Fitting a nanobody to the loops of a bacterial enzyme

A surface made largely of loops poses an awkward chemical problem. Exposed backbone needs hydrogen-bond partners, prolines and isoleucines need nonpolar cover, and charged side chains give up their water reluctantly. This site on bacterial 2-C-methyl-D-erythritol 2,4-cyclodiphosphate synthase combined all three, with stretches of helix alongside, and the binder was a 121-residue nanobody.

The target sequence: MKDIRTGLGYDLHRLEAGRPFILGGIHIPADFGPVGYSDGDALIHAICDAMIGALSLGDIGQHFPDTDPEFKGINSMILLEKTMNLVRKHGYSINNIDSTVILESPRISPYMDPIKESLAGVLGIPADRISVKATTNERVDATGEGRAIAVYTSILLIK

The starting nanobody: QVQLQESGGGLEQPGGSLRLSCATSGVTFSSYDMGWYRQAPGKQRELVATFFITRITAYADFVEGRFTISRDNAKNTVYLQMNGLRPEDTAVYYCHATNKPRYVEDLKSYWGQGTQVTVSS

Co-folded model of the target and the binder:
Amino acid sequence: MKDIRTGLGYDLHRLEAGRPFILGGIHIPADFGPVGYSDGDALIHAICDAMIGALSLGDIGQHFPDTDPEFKGINSMILLEKTMNLVRKHGYSINNIDSTVILESPRISPYMDPIKESLAGVLGIPADRISVKATTNERVDATGEGRAIAVYTSILLIK
Amino acid sequence: QVQLQESGGGLEQPGGSLRLSCATSGVTFSSYDMGWYRQAPGKQRELVATFFITRITAYADFVEGRFTISRDNAKNTVYLQMNGLRPEDTAVYYCHATNKPRYVEDLKSYWGQGTQVTVSS
């Protein structure tokens, strides 16, 4: 009997001038970037959140708290690696990931393949098991006004 | 100190070819993603191609298979071979280097001075 679990992850970061723009482990040149205790990579954070949620082990903040100096400024790819180790420890593998990035600017479409390859390398799955999509928020709310980036991630784990 | 110096730009006819070079110093290719970007007057700088630390390459959709990024470790040089040139490829082309540190405070991002590519008919 196969054991199948779904996970849902969500993350939102304010965007501020002078911050590097990091998404999916890729540094995208821009005059602004996400604010966070780590490097602010909302895509990786939502994926981690989905993975942890699928295991019923809480959320990303419980595993990587903002009170631990080890995580201050940390490259979120390291958090993804740690979370993937947790998935393996519980006997699961990733079937597929589907993420939606809500962002007005910068354009990220040229970076989609680089982002998928970056994630695939850490997760140890083929890039065609990872879908990353982008949309605006129709100029509604903080994301639509260009003041934030938000990411939703759905994941399917199998045992 | 990291320095990036582009060369190889110039004037070309539609359908022609150019090879851009980016001479690097202070860059350890195993630690830096290398890229080519372009900027036409009045437009934003946009990605053309990336050569990742992992040796995977990626291209913007508008490249349509016409350009190839490559790297020569012995010469510390990154190249962009541009074939099938079109007038819309007219822009200043920039070399870019960025590392992938453990902590974002150690992130480095460097740009060359640019080389002009002009395609006319």

Every structure and binding effect described here was computed, and none is an experimental finding. Residues are numbered sequentially along each chain, without an antibody numbering scheme.

In the starting model, the nanobody's third binding loop, CDR3, lay against the target's loops around His27 and Gly73 to Asn75. CDR2 met the helix carrying the target's Pro114 and Glu117, while framework residues covered its Pro29, Pro110 and Tyr111. A script chose the edits, all on the nanobody. Each candidate was built from and compared with the best design so far, called the reference.

The Tyr103Val + Leu107Gly change seemed to hurt predicted binding badly. In the reference, Tyr103 hydrogen-bonded to the backbone of the target's Glu70 and rested on Gly73 and Ile74, while Leu107 covered the target's Pro20 and His27. Both replacements removed bulk, and glycine may have loosened the loop, but the candidate could not be placed reliably, so its contacts were unknown.

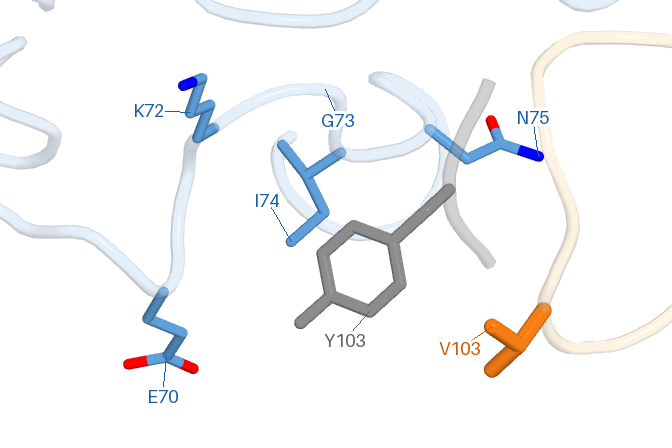
Tyr103Val laid onto the reference pose near target Glu70, Gly73 and Ile74, with the old side chain gray, the new one orange and target residues blue. Each close-up shows one of several predicted models, with close polar atoms joined by dashes; a bond that most other predictions lack is treated as absent in the text.

Consider Phe52Pro + Leu107Ala, which greatly worsened modelled binding. Phe52, in CDR2, had set its ring against the target's Ile26 and Pro114, a natural nonpolar match. Proline offers less surface and constrains the backbone, and alanine lacks leucine's reach. No dependable pose emerged to show which loss mattered more.

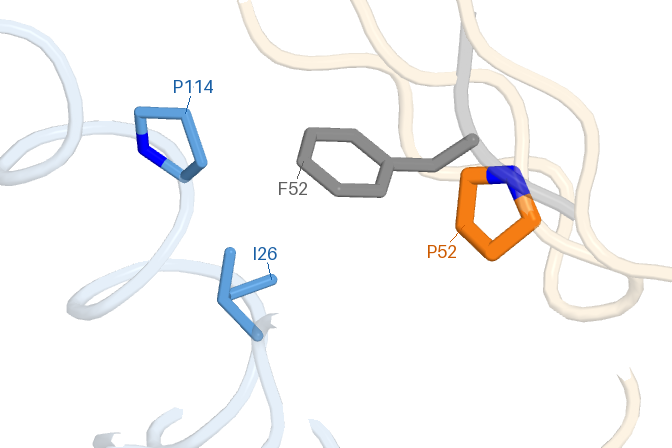
Phe52Pro beside target Ile26 and Pro114.

The Tyr103Phe + Leu107Tyr edits severely compromised predicted affinity. Phenylalanine kept the ring at 103 but had no hydroxyl to offer the backbone of the target's Glu70. Tyrosine at 107 brought a larger, more polar group to the position that had faced the target's Pro20 and His27. Crowding was plausible, though the modelled complex was too uncertain to confirm it.

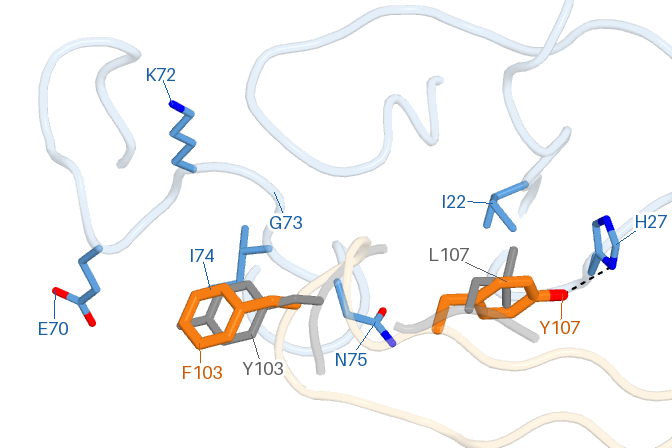
Tyr103Phe + Leu107Tyr with target Ile22, His27, Glu70 and Lys72 to Asn75.

After Arg102Val + Leu107Gly, computed affinity was far lower. Arg102 in CDR3 had formed a salt bridge with the target's Glu70, leaned on Ile78 and paired backbone to backbone with Asn75. Valine has neither that charge nor that length, and glycine again stripped position 107 of its side chain. The candidate found no convincing position on the target.

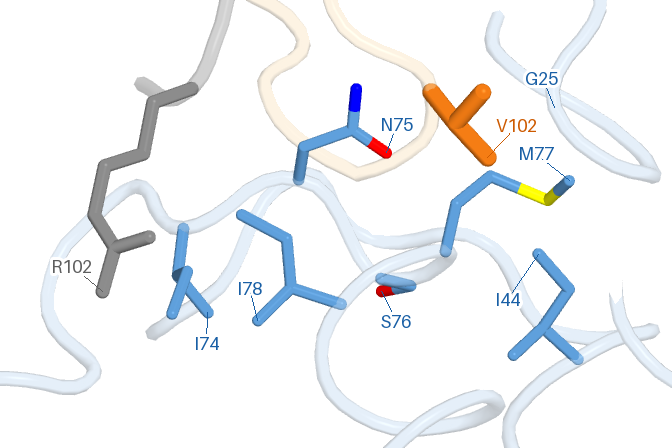
Arg102Val laid onto the reference pose near target Gly25, Asn75 and Ile78.

Engineered into the reference, Phe52Pro + Val104Leu loosened predicted binding drastically. Val104 had sat against the target's Asp39 and Gly73, sharing a backbone hydrogen bond with the latter. Such a close approach may leave little room for a longer side chain. With the ring at 52 also gone and no trustworthy pose, neither edit could be singled out.

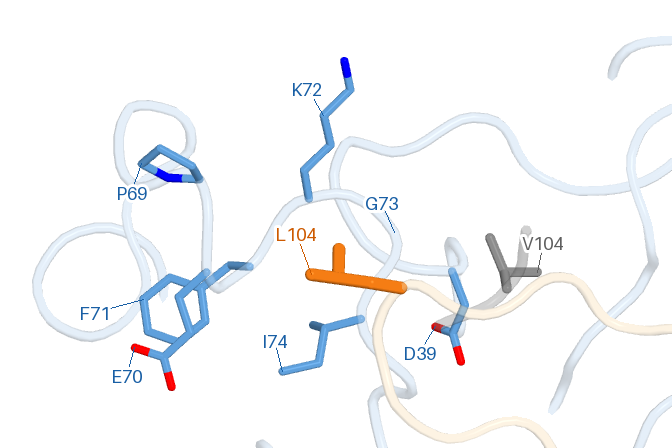
Val104Leu overlaid on the reference pose beside target Asp39 and Pro69 to Ile74.

The Val104Tyr + Leu107Ser change appeared to do great harm in the model, leaving the binding geometry unresolved. It put a large ring where valine had fitted against the target's Asp39 and Gly73, and a small polar group where leucine had covered Pro20 and His27. One position may have been overfilled and the other underfilled.

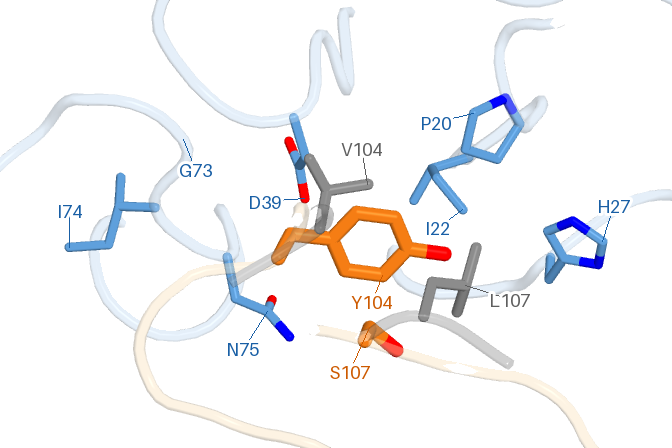
Val104Tyr + Leu107Ser with target Pro20, His27, Asp39 and Gly73.

Next came Phe52Leu + Val104Gln, which sharply worsened expected binding. Leucine kept position 52 nonpolar but gave up the flat face that had met the target's Ile26 and Pro114. Glutamine added length and polarity at the position next to the target's Gly73. Shape may have mattered at both, although there was no reliable complex to inspect.

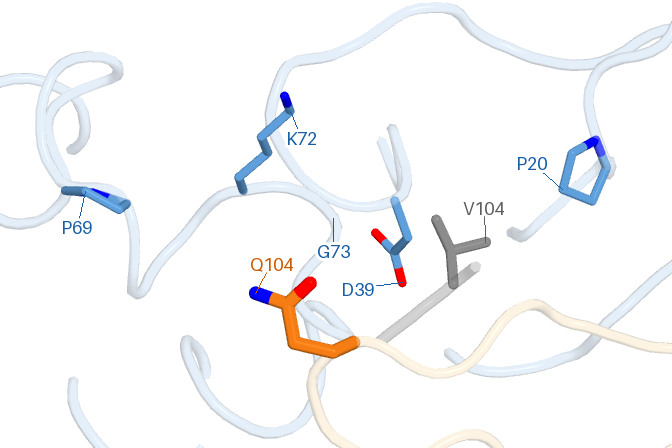
Val104Gln laid onto the reference pose near target Pro20, Asp39 and Gly73.

The Leu107Phe + Ser109Gln edits reduced predicted affinity. Phenylalanine still lay on the target's Pro20 and His27, and glutamine, like serine before it, only grazed His27. Nearby, however, the nanobody's Thr98 lost its hydrogen bond to that histidine, suggesting that the added bulk disturbed the arrangement around it.

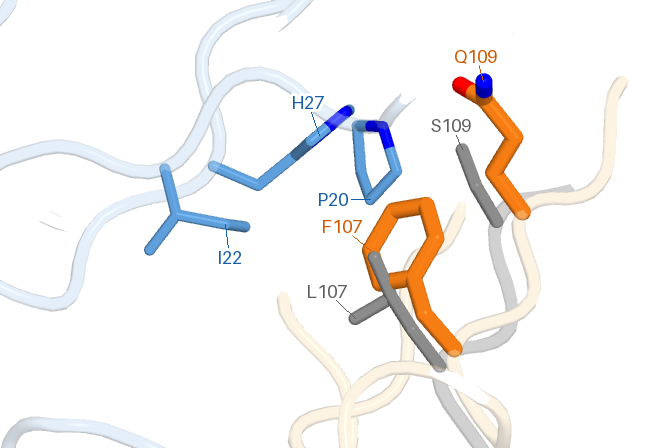
Leu107Phe + Ser109Gln beside target Pro20, Ile22 and His27.

After Arg102His + Tyr103Val, modelled affinity was much lower. His102 kept the backbone bond to the target's Asn75 and the contact with Ile78, but lost the salt bridge to Glu70. Val103 touched the target's Gly73 but reached neither Ile74 nor the Glu70 backbone. Together, these losses probably weakened the hold on that part of the target. The starting design remained the reference.

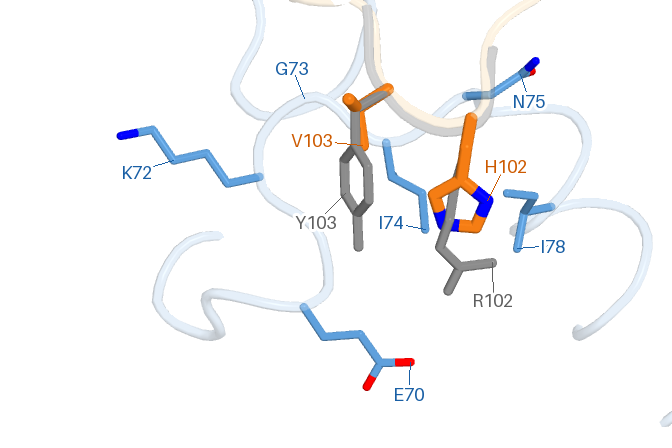
Arg102His + Tyr103Val with target Glu70, Gly73, Ile74, Asn75 and Ile78.

Built into the reference, Ile56Met + Ser109Asp tightened predicted binding. Ile56 in CDR2 had rested only on the target's Glu117, whereas the longer, flexible methionine spread across Asp113, Pro114 and Glu117. Asp109 in CDR3 settled against the target's His27, which serine had merely brushed. Either gain might have outweighed the contact lost between the nanobody's Ala58 and the target's Pro114. This candidate became the reference.

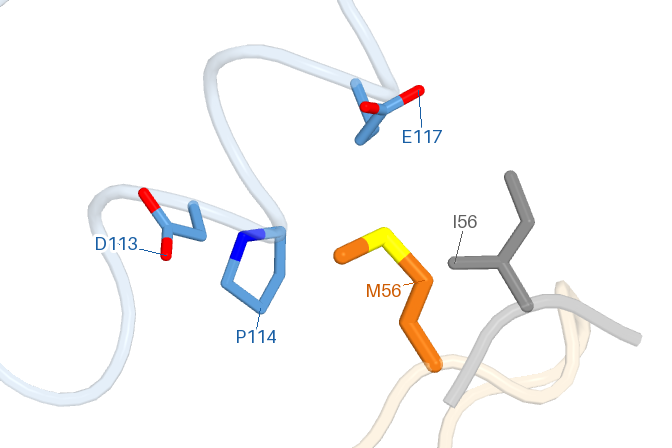
Ile56Met beside target Asp113, Pro114 and Glu117.

The Met56Ala + Tyr59Lys change seemed to help computed binding. Alanine gave up the target's Asp113 but still met Pro114 and Glu117, and the nanobody's Ala58 gained contact with the target's Tyr111. Position 59 hardly reached the target's Pro110 before or after. Methionine's length thus looked dispensable, and a small residue may have let CDR2 seat better on the helix. Both edits were carried forward alongside Asp109.

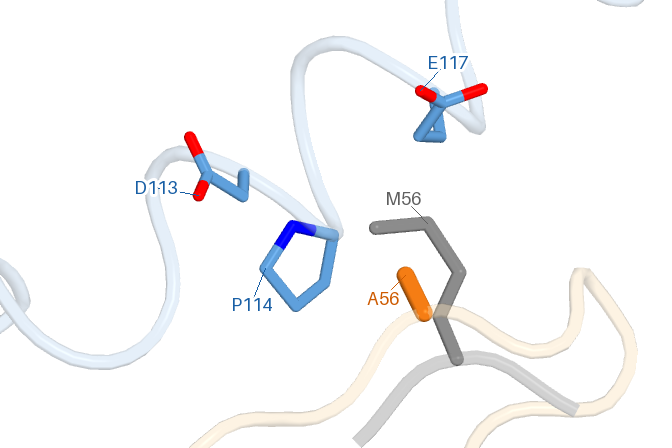
Met56Ala beside target Asp113, Pro114 and Glu117.

Consider Ala58Tyr + Val104Lys, which left predicted binding far weaker. Ala58 had been tucked against the target's Pro110 and Tyr111, and Val104 against its Asp39 and Gly73. Lysine might in principle pair with that aspartate, but no credible pose emerged. Both edits put long side chains where short ones already reached the target, making crowding a reasonable guess.

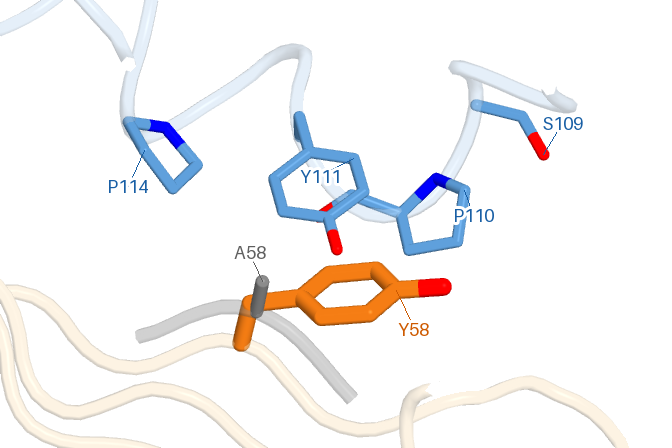
Ala58Tyr overlaid on the reference pose near target Pro110, Tyr111 and Pro114.

The Ala56Leu + Ala58Val edits compromised modelled affinity. Leu56 reached the target's Asp113 as well as Pro114 and Glu117, just as methionine had. Val58 met the target's Pro114 in place of Pro110 and Tyr111. The extra bulk may have shifted CDR2 along the helix, and touching more of the target from position 56 was no guarantee of a better fit.

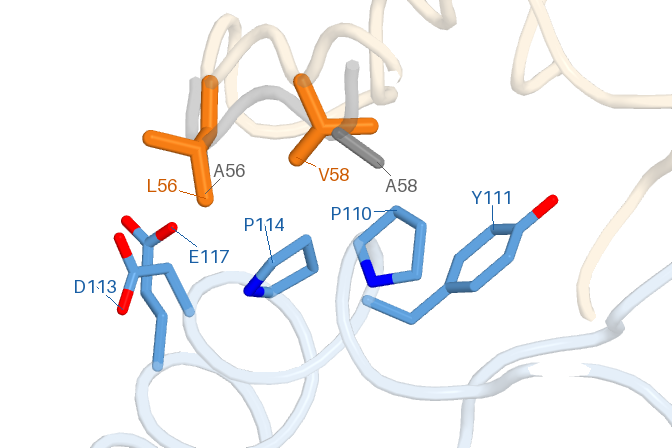
Ala56Leu + Ala58Val with target Pro110, Tyr111, Asp113, Pro114 and Glu117.

After Pro101Val + Tyr103Ser, expected affinity was about the same. Position 101 bonded to the target's Asn75 through its backbone, which valine did as well. Ser103 lost tyrosine's hydrogen bond and packing and only skimmed the target's Lys72, Gly73 and Asn75, while the nanobody's Leu107 picked up the target's Ile22. The tyrosine was apparently replaceable in this setting, perhaps with compensation from that new contact. Neither edit was kept.

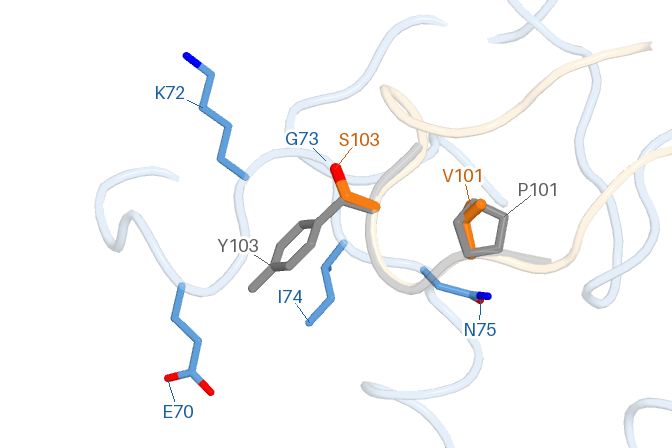
Pro101Val + Tyr103Ser near target Glu70 and Lys72 to Asn75.

Introduced into the reference, Phe52Trp + Val104Ala greatly loosened predicted binding. Phe52 by now nestled among the target's Ile26, Tyr111 and Pro114, where tryptophan may have been too large. Alanine at 104 offered less surface to the target's Asp39 and Gly73. The candidate's placement was too uncertain to separate these explanations.

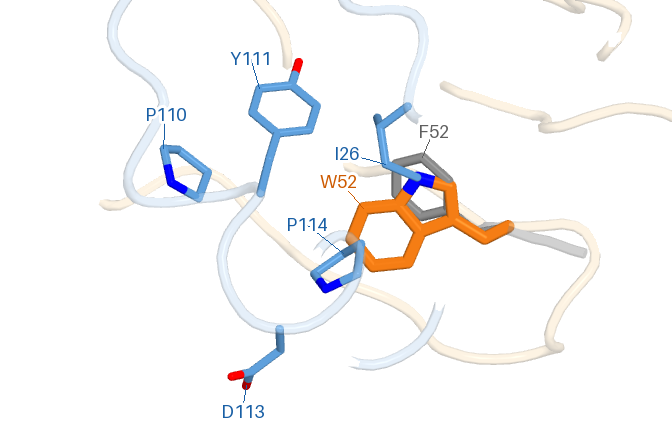
Phe52Trp laid onto the reference pose among target Ile26, Tyr111 and Pro114.

The Arg55Gly + Lys100Thr change seemed to help modelled binding. Lys100 in CDR3 had hydrogen-bonded to the backbone of the target's Gly25. The shorter, branched threonine instead lay against the target's His27 and bonded to Asn75 through its own backbone. That exchange may have repaid the loss of the nanobody's Tyr103 contacts with the target's Glu70 and Gly73. Position 55 in CDR2 made no lasting contact in either form, although glycine could have acted through loop shape. Both edits entered the reference.

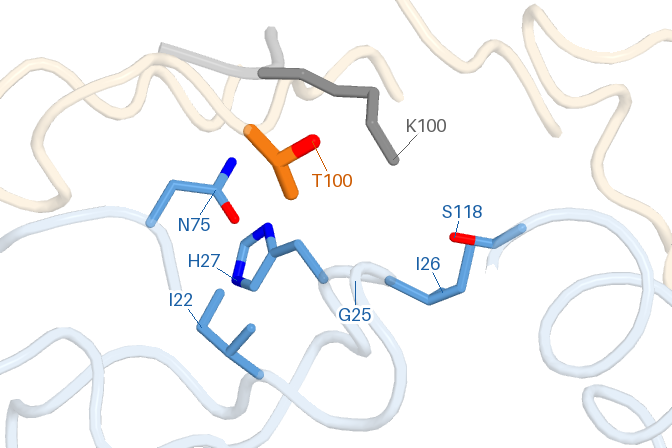
Lys100Thr with target Gly25, His27 and Asn75.

Then came Phe52Trp + Leu107Trp, which made predicted binding far worse. Phe52 had fitted against the target's Ile26, Tyr111 and Pro114, and Leu107 against its His27. The largest side chain may have overfilled either spot, but the model gave no reliable arrangement to check.

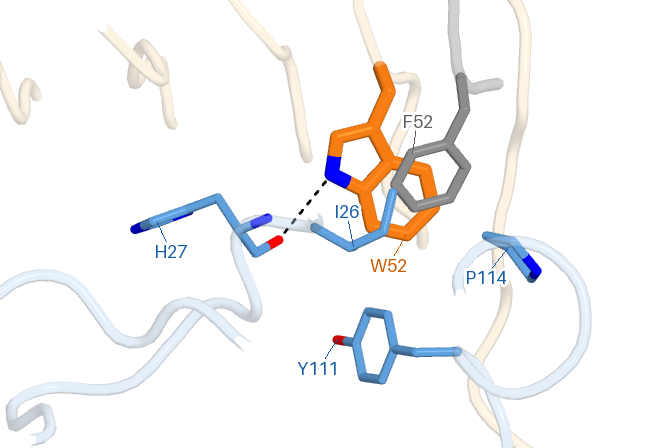
Phe52Trp near target Ile26, His27, Tyr111 and Pro114.

The best design overall therefore carried Arg55Gly + Ile56Ala + Tyr59Lys + Lys100Thr + Ser109Asp. It was predicted to bind far better than the starting nanobody, and its interface was modelled with confidence.

Its sequence: QVQLQESGGGLEQPGGSLRLSCATSGVTFSSYDMGWYRQAPGKQRELVATFFITGATAKADFVEGRFTISRDNAKNTVYLQMNGLRPEDTAVYYCHATNTPRYVEDLKDYWGQGTQVTVSS

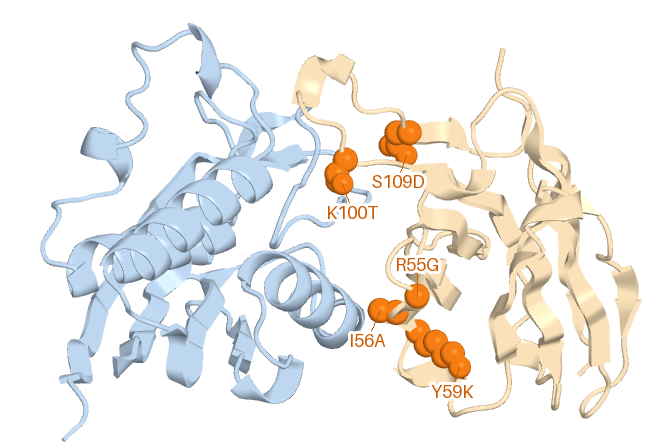
The whole final complex, with the target pale blue, the nanobody pale orange and side chains that differ from the start as orange spheres.

The predictions favored a binder that kept Phe52 against the target's Ile26, Tyr111 and Pro114, a compact Val104 against its Asp39 and Gly73, and a medium-sized, nonpolar Leu107 against its His27. Every candidate that altered any of these three fared worse, whether the replacement was larger or smaller, although edits always came in pairs and individual blame remained an inference. The nanobody's framework supplied further nonpolar cover, with Tyr37 and Trp111 on the target's Pro29 and Leu47 on its Pro110 and Tyr111, while framework Asp61 formed a salt bridge with the target's Arg107.

Along the target's Gly73 to Asn75 loop, the favored design relied on backbone hydrogen bonds from nanobody positions 100, 101, 102 and 104. It retained Arg102 and Tyr103, lying on the target's Ile78 and Ile74 respectively, but did without their original bonds to Glu70. Around the target's His27, the predictions favored the short polar side chains of Thr98, Thr100 and Asp109, and against the helix they favored alanines at nanobody positions 56 and 58. They argued against adding bulk at those alanines, putting larger rings at 52, 104 or 107, or trimming away the nonpolar side chains that already fitted there.